Interviewer: The starting design is an antibody Fv against a thioesterase from an unclassified Helicobacter.

The target sequence is: MDEITNTALSERNIALDINTKLAGELTHMSTGVAHLNFTPTEDMRLDNRLVSSGFIFNSASFCALSAVNKRNSLVIGADIKFLAPIELGYTIKFKANALQDDTKKIEVQVEGFLLDIKVFYGMFYIAVFDKGIFKLKKGES

The starting binder is: VH: QVQLQQSGAELVRPGTSVKVSCKASGYDFTDFAIEWIKQRPGQGLEWIGVIFPSSGKTNYNEKFRVKATLTADKSSSTAYMQLSSLTSDDSAVYFCARTPYAYWGQGTLVTVSA VL: DIVMTQAAPSVPVTPGESVSISCRSSKSLQNFFGVNNLFWFLQRPGQSPQVLIYRGSLRQSGVPDRFSGSGSGTAFTLRISRVEAEDVGVYYCMQGLQEPFTFGSGTRLEIK

Structure prediction before any mutation:
């Protein structure tokens, strides 16, 4: 499907096999935009009630890929900050905004909120591959 | 719907033990912690401790570390609190709650009577 | 242990008016990032406690906006505007900063 505007959540083009229990649930998608709700669970703990930051990053990464919503895309880098501790059972809303529309490299701003408090910020760098990730070395220039 | 259903009232003798159950439904039991809270008649609330059902790890209020033992059975989605060496000071309503406290059991009255 | 103090054991209120309930802690409940680890609960007669506010000012889902929390550090206030008969019960604050989590002694709201 070539559609990248007003995409129904069930019809997205990327992250089809993601474990939404680990990564969160999308609540909105449109051209260059994605919103996601993430509620950390016990298996995501660092110590006691504190959530390991890698799971926060995983949800933000999923949100970023969803904002791009292109087949054969992959996060290839990120500049991120964890702005507050996250505890078990609190829901974070992620908001992603892609800065380019139709390029092979896309920068995506991702912010995470606990209600009104920003707890995460990141710039994600996403590559889009025309023929699939594993085919680029043999014939694509 | 998320629900915590506690076992019924207990009337027990001093020096014995009692086990209160808290059965979870409406969510994956291993996803969130279960906290236990004591309320004596006409008195405030005391935090007893927490259990993390996936690992079985527990943390206790030091006041209750010898008195209370928290366990969880993943197969039945049930948390348990055992109170040992019962005295009249243990007579109270005991609540289970899911972190971070949006869902509470209905409470279990424990009465210790000679 | 962090001591939580609710100085008023009861507060009378006329239905339709507003009331404030105070809570103080023996130690700042603010973490490094400025987040206040303070809960407010309501326990209605014969019921389990019900969370109203977490992190000092964030309303739990389904709690009416006439309940609001404010304050920071060691001093916190729960405000109830347009008090209704179903607001009768005991209000507790609790700190969630460090274990053992500890509660205030409670403030009973009484309708005149």
């Amino acid at each position: 499907m070539d559609e990248i505007t007003n995409t129904a959540l069930s019809e997205r083009n990327i992250a089809l096999d993601i474990n939404t229990k680990l990564a969160g649930e999308l609540t909105h998608m449109s051209t260059g935009v994605a919103h996601l709700n993430f509620t950390p669970t016990e298996d995501m703990r660092l110590d006691n009630r504190l959530v390991s930051s890698g799971f926060i990053f995983n949800s933000a990464s999923f949100c970023a890929l969803s904002a791009v919503n292109k087949r054969n895309s992959l996060v290839i880098g990120a500049d991120i900050k964890f702005l507050a501790p996250i505890e078990l059972g609190y829901t974070i809303k992620f908001k992603a905004n892609a800065l380019q529309d139709d390029t092979k490299k896309i920068e995506v701003q991702v912010e995470g909120f606990l209600l009104d408090i920003k707890v995460f910020y990141g710039m994600f760098y996403i590559a889009v591959f025309d023929k699939g990730i594993f085919k680029l070395k043999k014939g694509e220039s | 719907q998320v629900q915590l259903q506690q076992s019924g009232a207990e009337l027990v003798r001093p020096g014995t033990s009692v086990k209160v159950s808290c059965k979870a439904s409406g969510y994956d039991f291993t996803d969130f912690a279960i906290e236990w809270i004591k309320q004596r008649p006409g008195q405030g609330l005391e935090w007893i401790g927490v259990i993390f059902p996936s690992s079985g790890k527990t943390n206790y209020n030091e006041k209750f570390r010898v008195k209370a033992t928290l366990t969880a059975d993943k197969s039945s989605s049930t948390a348990y609190m055992q109170l040992s060496s019962l005295t009249s000071d243990d007579s109270a309503v005991y609540f289970c709650a899911r972190t971070p406290y949006a869902y509470w059991g209905q409470g279990t009255l424990v009465t210790v009577s000679a | 242990d962090i001591v939580m103090t609710q100085a008023a054991p009861s507060v009378p209120v006329t239905p339709g008016e507003s009331v404030s309930i105070s809570c103080r802690s023996s130690k700042s409940l603010q973490n490094f990032f400025g987040v206040n680890n303070l809960f407010w609960f309501l326990q209605r007669p014969g019921q389990s406690p019900q969370v109203l506010i977490y992190r000092g000012s964030l309303r739990q889902s389904g709690v009416p906006d006439r309940f609001s929390g404010s304050g920071s550090g060691t001093a916190f206030t729960l405000r109830i505007s347009r008090v209704e008969a179903e607001d009768v019960g005991v209000y507790y604050c609790m700190q969630g900063l460090q274990e053992p989590f500890t509660f205030g002694s409670g403030t009973r709201l009484e309708i005149k």

How does it sit on the target?

Designer: Every structure and binding effect here is computed rather than measured. Numbering is sequential along each chain, and binder residues are marked VH or VL.

The Fv lies mostly against loops. VH Asp28 and Asp31 form salt bridges with target Lys21, as VH Glu35 and VL Glu99 do with target Arg49. CDR-H2 runs alongside target Glu42, Asp43, Arg45 and Asn48. VH Phe32, VH Pro100 and VL Phe33 cover parts of the target loop from Leu83 to Tyr90, while CDR-L2 reaches target Leu114 and Leu115.

Interviewer: The first round is VH Phe52Ile. What happens?

Designer: The phenylalanine rests against target Glu42, Arg45, Asn48, Arg49 and Leu88. Replacing it is predicted to be harmless but no help, so the starting design remains the current lead. Isoleucine keeps only the Glu42 and Arg45 contacts, which suggests that the ring's wider reach is dispensable.

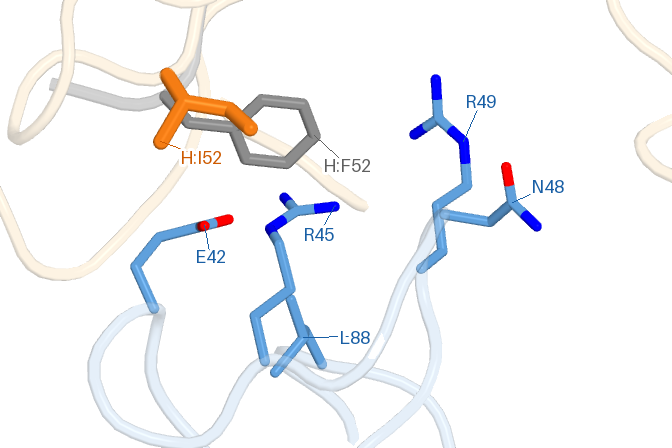
VH Phe52Ile, with the old side chain gray, the new one orange, and target Glu42, Arg45, Asn48, Arg49 and Leu88 blue. Here and below, any dashes link polar atoms that lie close in one sampled model; some don't hold up in repeat predictions, and the text doesn't count them.

Interviewer: What about VH Ala33Val, VH Asn59Asp and VL Tyr54Arg together?

Designer: The alanine grazes target Leu88, the asparagine hydrogen-bonds to target Asn48, and the tyrosine lies against target Tyr90. The result is a large predicted loss, and the changes are dropped. The model cannot place this binder reliably, so there are no contacts to show which change is responsible.

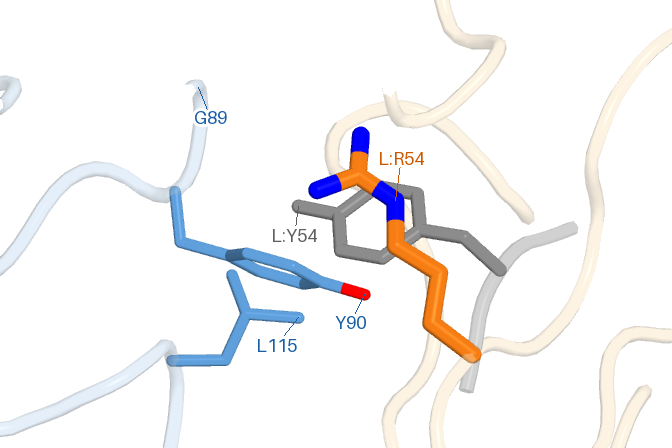
VL Tyr54Arg, with target Gly89, Tyr90 and Leu115.

Interviewer: And VH Pro53Thr?

Designer: This CDR-H2 proline only brushes target Glu42. With threonine, predicted binding is stronger, and the variant becomes the current lead. VH Thr53 hydrogen-bonds to Glu42 through both backbone and side chain, and VH Ala33 and Ser54 gain bonds to it, though VH Ser55 loses its own. Proline has neither a backbone NH nor a hydroxyl, so supplying these donors to the glutamate probably explains the gain.

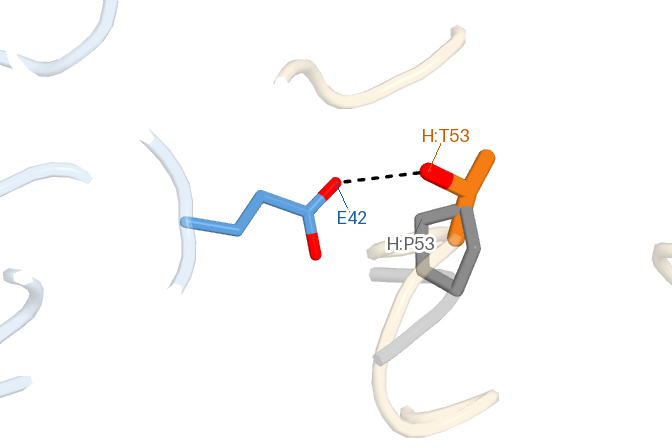
VH Pro53Thr beside target Glu42.

Interviewer: What does VL Glu99Gln do?

Designer: The glutamate, in CDR-L3, forms a salt bridge with target Arg49. The variant is far less likely to bind, by the model, and is set aside. No dependable complex emerges. Glutamine is nearly the same size but neutral, so the negative charge appears to be what matters.

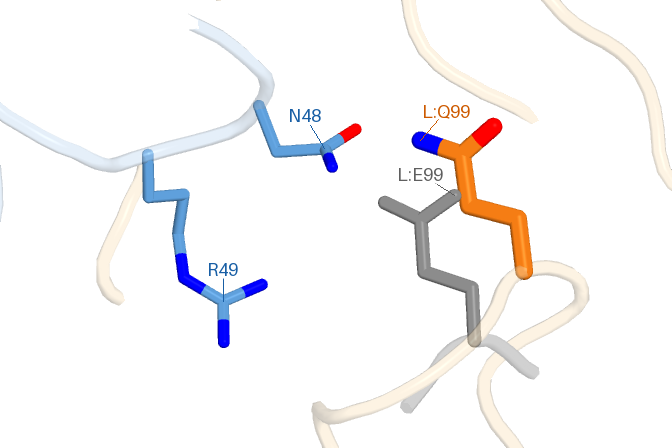
VL Glu99Gln, with target Asn48 and Arg49.

Interviewer: How do VH Thr30Asp, VH Phe52Leu and VL Asn31Gly fare?

Designer: The threonine and asparagine lightly touch target Glu42 and Pro85, respectively, while the phenylalanine meets target Glu42, Arg45, Asn48 and Arg49. Predicted binding is weaker, so the current lead stands. Leucine retains only Arg45, the aspartate stays marginal, and the glycine makes no lasting contact. VH Thr53 also loses its hydrogen bonds to Glu42, a plausible cost that cannot be assigned to any single change.

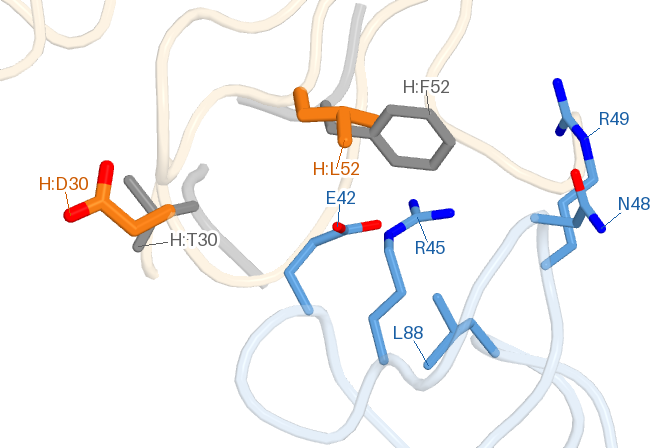
VH Phe52Leu and Thr30Asp, with target Glu42, Arg45, Asn48, Arg49 and Leu88.

Interviewer: What comes of VL Phe39Leu, Arg59Glu and Phe101Leu?

Designer: VL Phe39 skims target Tyr90, VL Arg59 skims target Leu115, and VL Phe101 leans on target Arg49. This combination is predicted to bind much more weakly and is discarded. Without a trustworthy bound structure, the cause stays open.

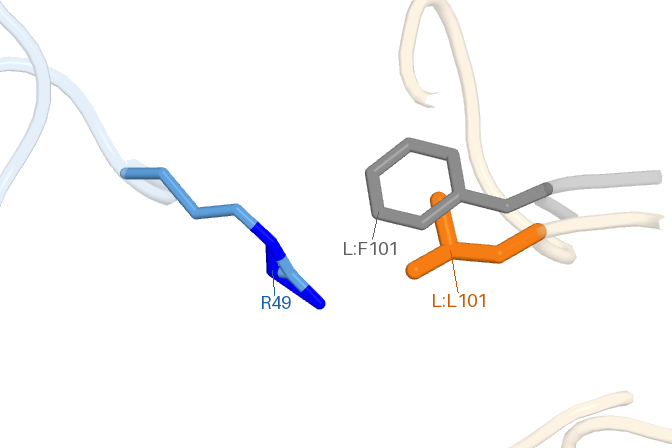
VL Phe101Leu beside target Arg49.

Interviewer: And VH Phe32Tyr and Ser54Tyr with VL Phe101Trp?

Designer: VH Phe32 covers target Thr39, Thr41, Leu88 and Gly89, the serine hydrogen-bonds to target Glu42, and VL Phe101 contacts target Arg49. The round brings a predicted loss and is not kept. Tryptophan still meets Arg49, but VH Tyr32 only grazes Thr41 and Glu42. VH Tyr54 lies against target Glu42 and Asp43 without the serine's hydrogen bonds, and VH Ala33 and Thr53 lose theirs to Glu42 too. The added bulk may unsettle the loops around that glutamate.

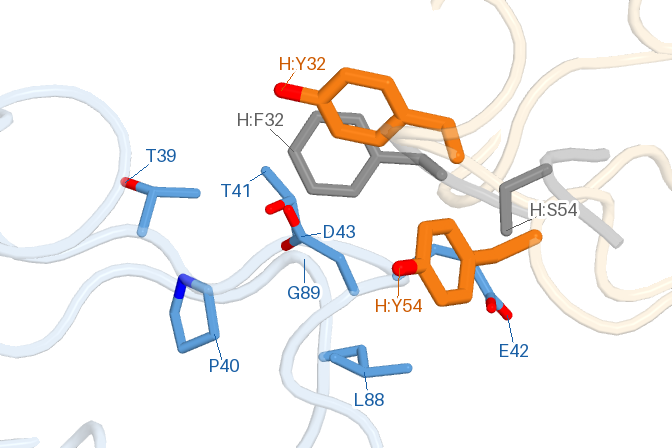
VH Phe32Tyr and Ser54Tyr, with target Thr39 through Asp43, Leu88 and Gly89.

Interviewer: What happens with VL Glu99Pro?

Designer: This again replaces the glutamate paired with target Arg49. It is predicted to be very harmful, so the glutamate stays. The model finds no convincing placement. Proline may distort the loop, but the missing charge would account for both this result and the glutamine one.

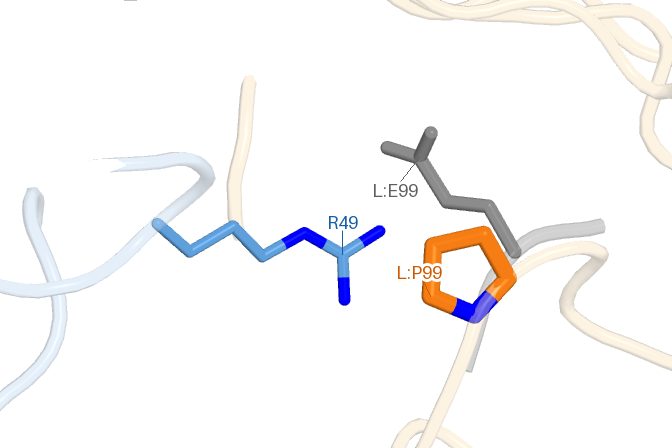
VL Glu99Pro beside target Arg49.

Interviewer: How about VH Ala33Pro?

Designer: In the current lead, this CDR-H1 alanine makes a backbone hydrogen bond to target Glu42. The change is predicted to be helpful and is carried forward. Proline gives up that bond but nestles against target Glu42 and Leu88, while VH Phe32 leaves Leu88 and VL Arg55 loses a salt bridge to target Glu87. The new packing, perhaps with a stiffer loop, seems to outweigh those losses.

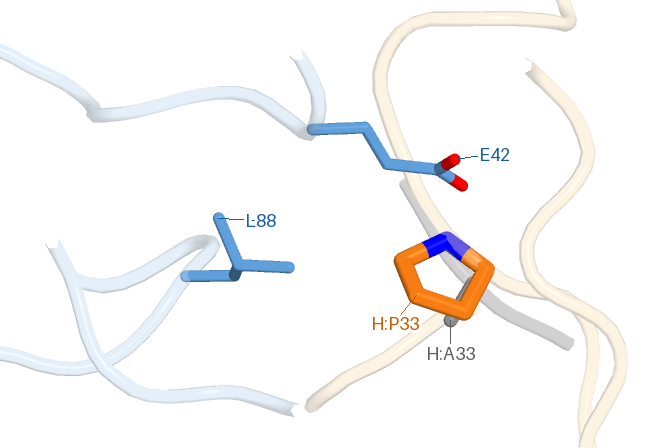
VH Ala33Pro, with target Glu42 and Leu88.

Interviewer: What do VH Asp31Asn, Phe52Tyr and Thr53Pro do together?

Designer: The aspartate pairs with target Lys21 and contacts Thr41 and Glu42. The phenylalanine spans target Glu42, Arg45, Asn48 and Arg49, and the threonine hydrogen-bonds to Glu42. The variant is predicted to bind more weakly, and the current lead holds. Asparagine keeps the other contacts, but the salt bridge to Lys21 disappears, as does the one from VH Asp28. Tyrosine misses Arg49, and proline forfeits the Glu42 bonds. The lost polar contacts are the likely cause, though their shares are unclear.

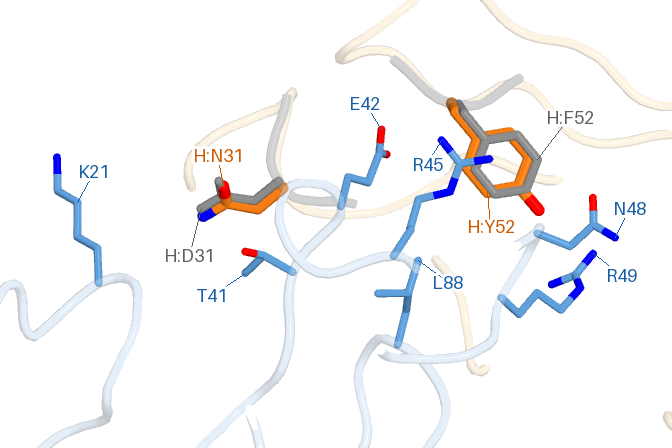
VH Phe52Tyr and Asp31Asn, with target residues including Lys21, Thr41, Glu42 and Arg45.

Interviewer: And VL Phe101Leu by itself?

Designer: The CDR-L3 ring sits against target Arg49. Predicted binding is about the same, and the change is not adopted. Leucine hardly reaches Arg49, but VH Thr99 now contacts that arginine and VL Arg55 regains target Glu87, possibly compensating. The earlier large loss involving this leucine therefore probably depends on its companion changes, although the current lead has since changed.

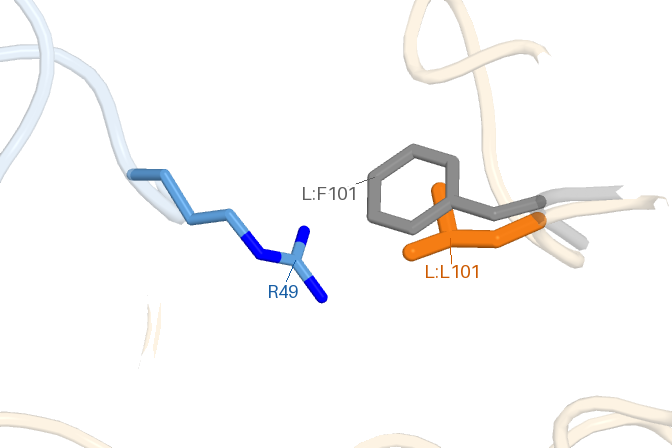
VL Phe101Leu, with target Arg49.

Interviewer: What about VH Ser55Glu?

Designer: The serine makes only glancing contact with target Glu42 and Arg45. The prediction is essentially unchanged, so serine stays. Glutamate does form a salt bridge with Arg45, but the pairing may only just repay the cost of drawing both charges away from water.

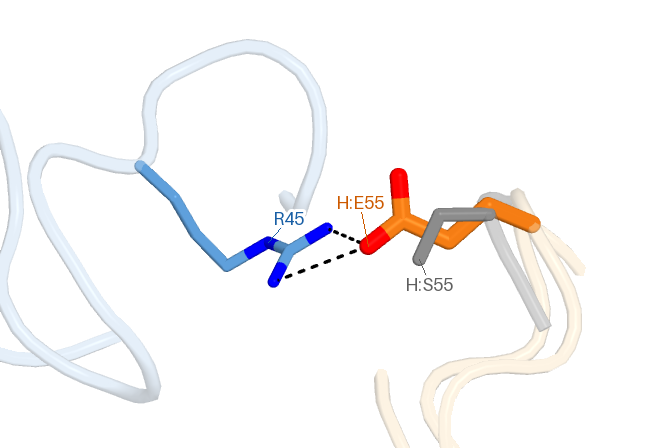
VH Ser55Glu beside target Arg45.

Interviewer: How does VH Phe52Tyr fare with VL Asn31Asp and Asn37His?

Designer: The phenylalanine contacts target Glu42, Arg45, Asn48 and Arg49, while the CDR-L1 asparagines brush target Pro85 and Glu87, respectively. This design is predicted to bind more tightly and becomes the current lead. Tyrosine keeps all but Arg49, both new VL residues remain peripheral, and VL Arg55 recovers its salt bridge to Glu87. That bridge also returns with VL Phe101Leu without a benefit, so the contacts do not clearly explain the gain, and no single change earns the credit.

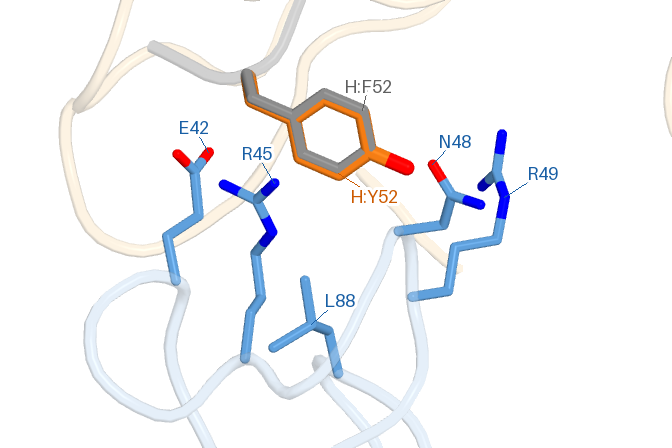
VH Phe52Tyr, with target Glu42, Arg45, Asn48, Arg49 and Leu88.

Interviewer: What follows from VH Phe32Glu, VH Tyr52Leu and VL Glu99Ala?

Designer: The phenylalanine rests on target Thr39, Thr41 and Gly89, the tyrosine on target Glu42, Arg45 and Asn48, and the glutamate pairs with target Arg49. A large predicted loss rules the set out, and no reliable bound arrangement appears. Given the other VL Glu99 variants, losing that charge could be enough, though the VH changes may contribute.

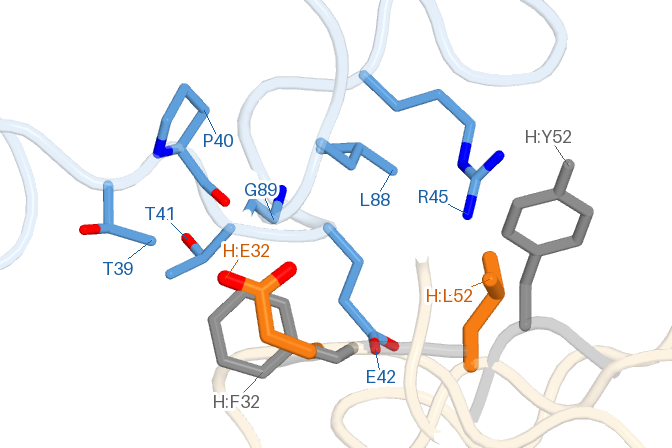
VH Phe32Glu and Tyr52Leu, with target residues including Thr39, Thr41, Glu42, Arg45 and Gly89.

Interviewer: And VH Ser55Lys?

Designer: The serine still just reaches target Glu42 and Arg45. Lysine is predicted to be harmless, with no advantage, and is not retained. It makes no persistent target contact. Since either charge is tolerated, this position probably contributes little.

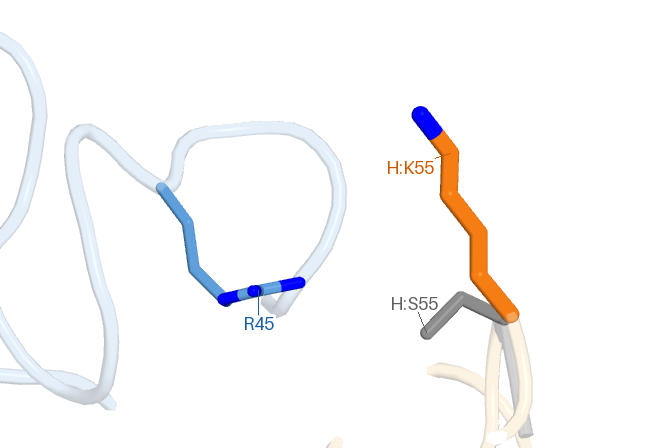
VH Ser55Lys, with target Arg45.

Interviewer: What does VL Leu97Phe do?

Designer: This CDR-L3 leucine has no stable contact with the target. Predicted binding stays level, leaving the current lead in place. Phenylalanine does not engage the target either, which likely explains the indifference.

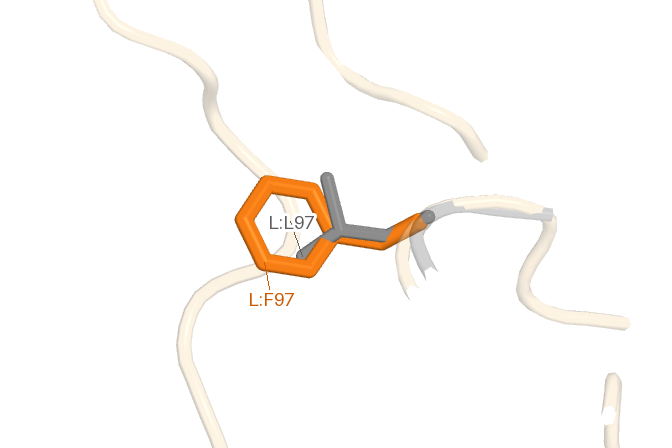
VL Leu97Phe, with no target residue near enough to be drawn.

Interviewer: Which design comes out best overall?

Designer: The one carrying VH Ala33Pro, Phe52Tyr and Pro53Thr with VL Asn31Asp and Asn37His. It is predicted to bind far more tightly than the start, and its interface is modelled with confidence.

Its sequence is: VH: QVQLQQSGAELVRPGTSVKVSCKASGYDFTDFPIEWIKQRPGQGLEWIGVIYTSSGKTNYNEKFRVKATLTADKSSSTAYMQLSSLTSDDSAVYFCARTPYAYWGQGTLVTVSA VL: DIVMTQAAPSVPVTPGESVSISCRSSKSLQDFFGVNHLFWFLQRPGQSPQVLIYRGSLRQSGVPDRFSGSGSGTAFTLRISRVEAEDVGVYYCMQGLQEPFTFGSGTRLEIK

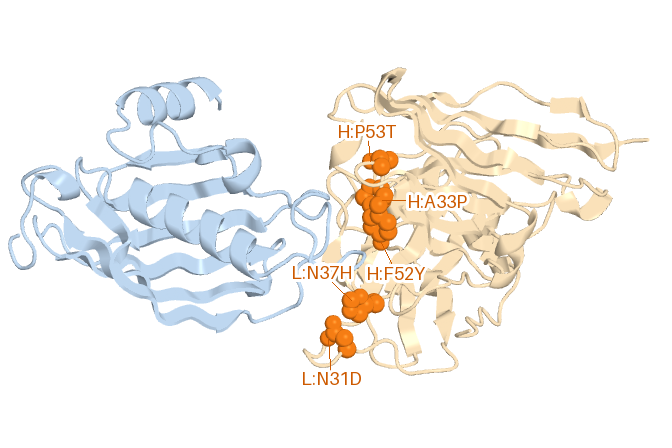
The whole final complex, with the target pale blue, the binder pale orange, and side chains that differ from the start as orange spheres.

Interviewer: So what does this target want from a binder?

Designer: Most clearly, the predictions favor glutamate at VL 99, joining VH Glu35 against target Arg49. Around target Glu42, they favor small hydrogen-bond donors, VH Thr53 and probably Ser54, with VH Pro33 fitting against Glu42 and Leu88. Proline's value depends on its place: it adds packing at VH 33 but denies the glutamate hydrogen bonds at VH 53.

Less directly, since the evidence comes from contacts and combined changes, they favor acids at VH 28 and 31 facing target Lys21, phenylalanine at VH 32 over target Thr39, Thr41 and Gly89, and tyrosine at VL 54 against target Tyr90. VH Tyr52 with VL Asp31 and His37 is supported only as a set. There is some latitude, as VH 52 tolerates isoleucine, VH 55 either charge, VL 97 phenylalanine and VL 101 leucine.

The predictions argue against removing the charge at VL 99, against disturbing the hydrogen bonds around target Glu42, and against assuming that an extra salt bridge at the edge will strengthen binding.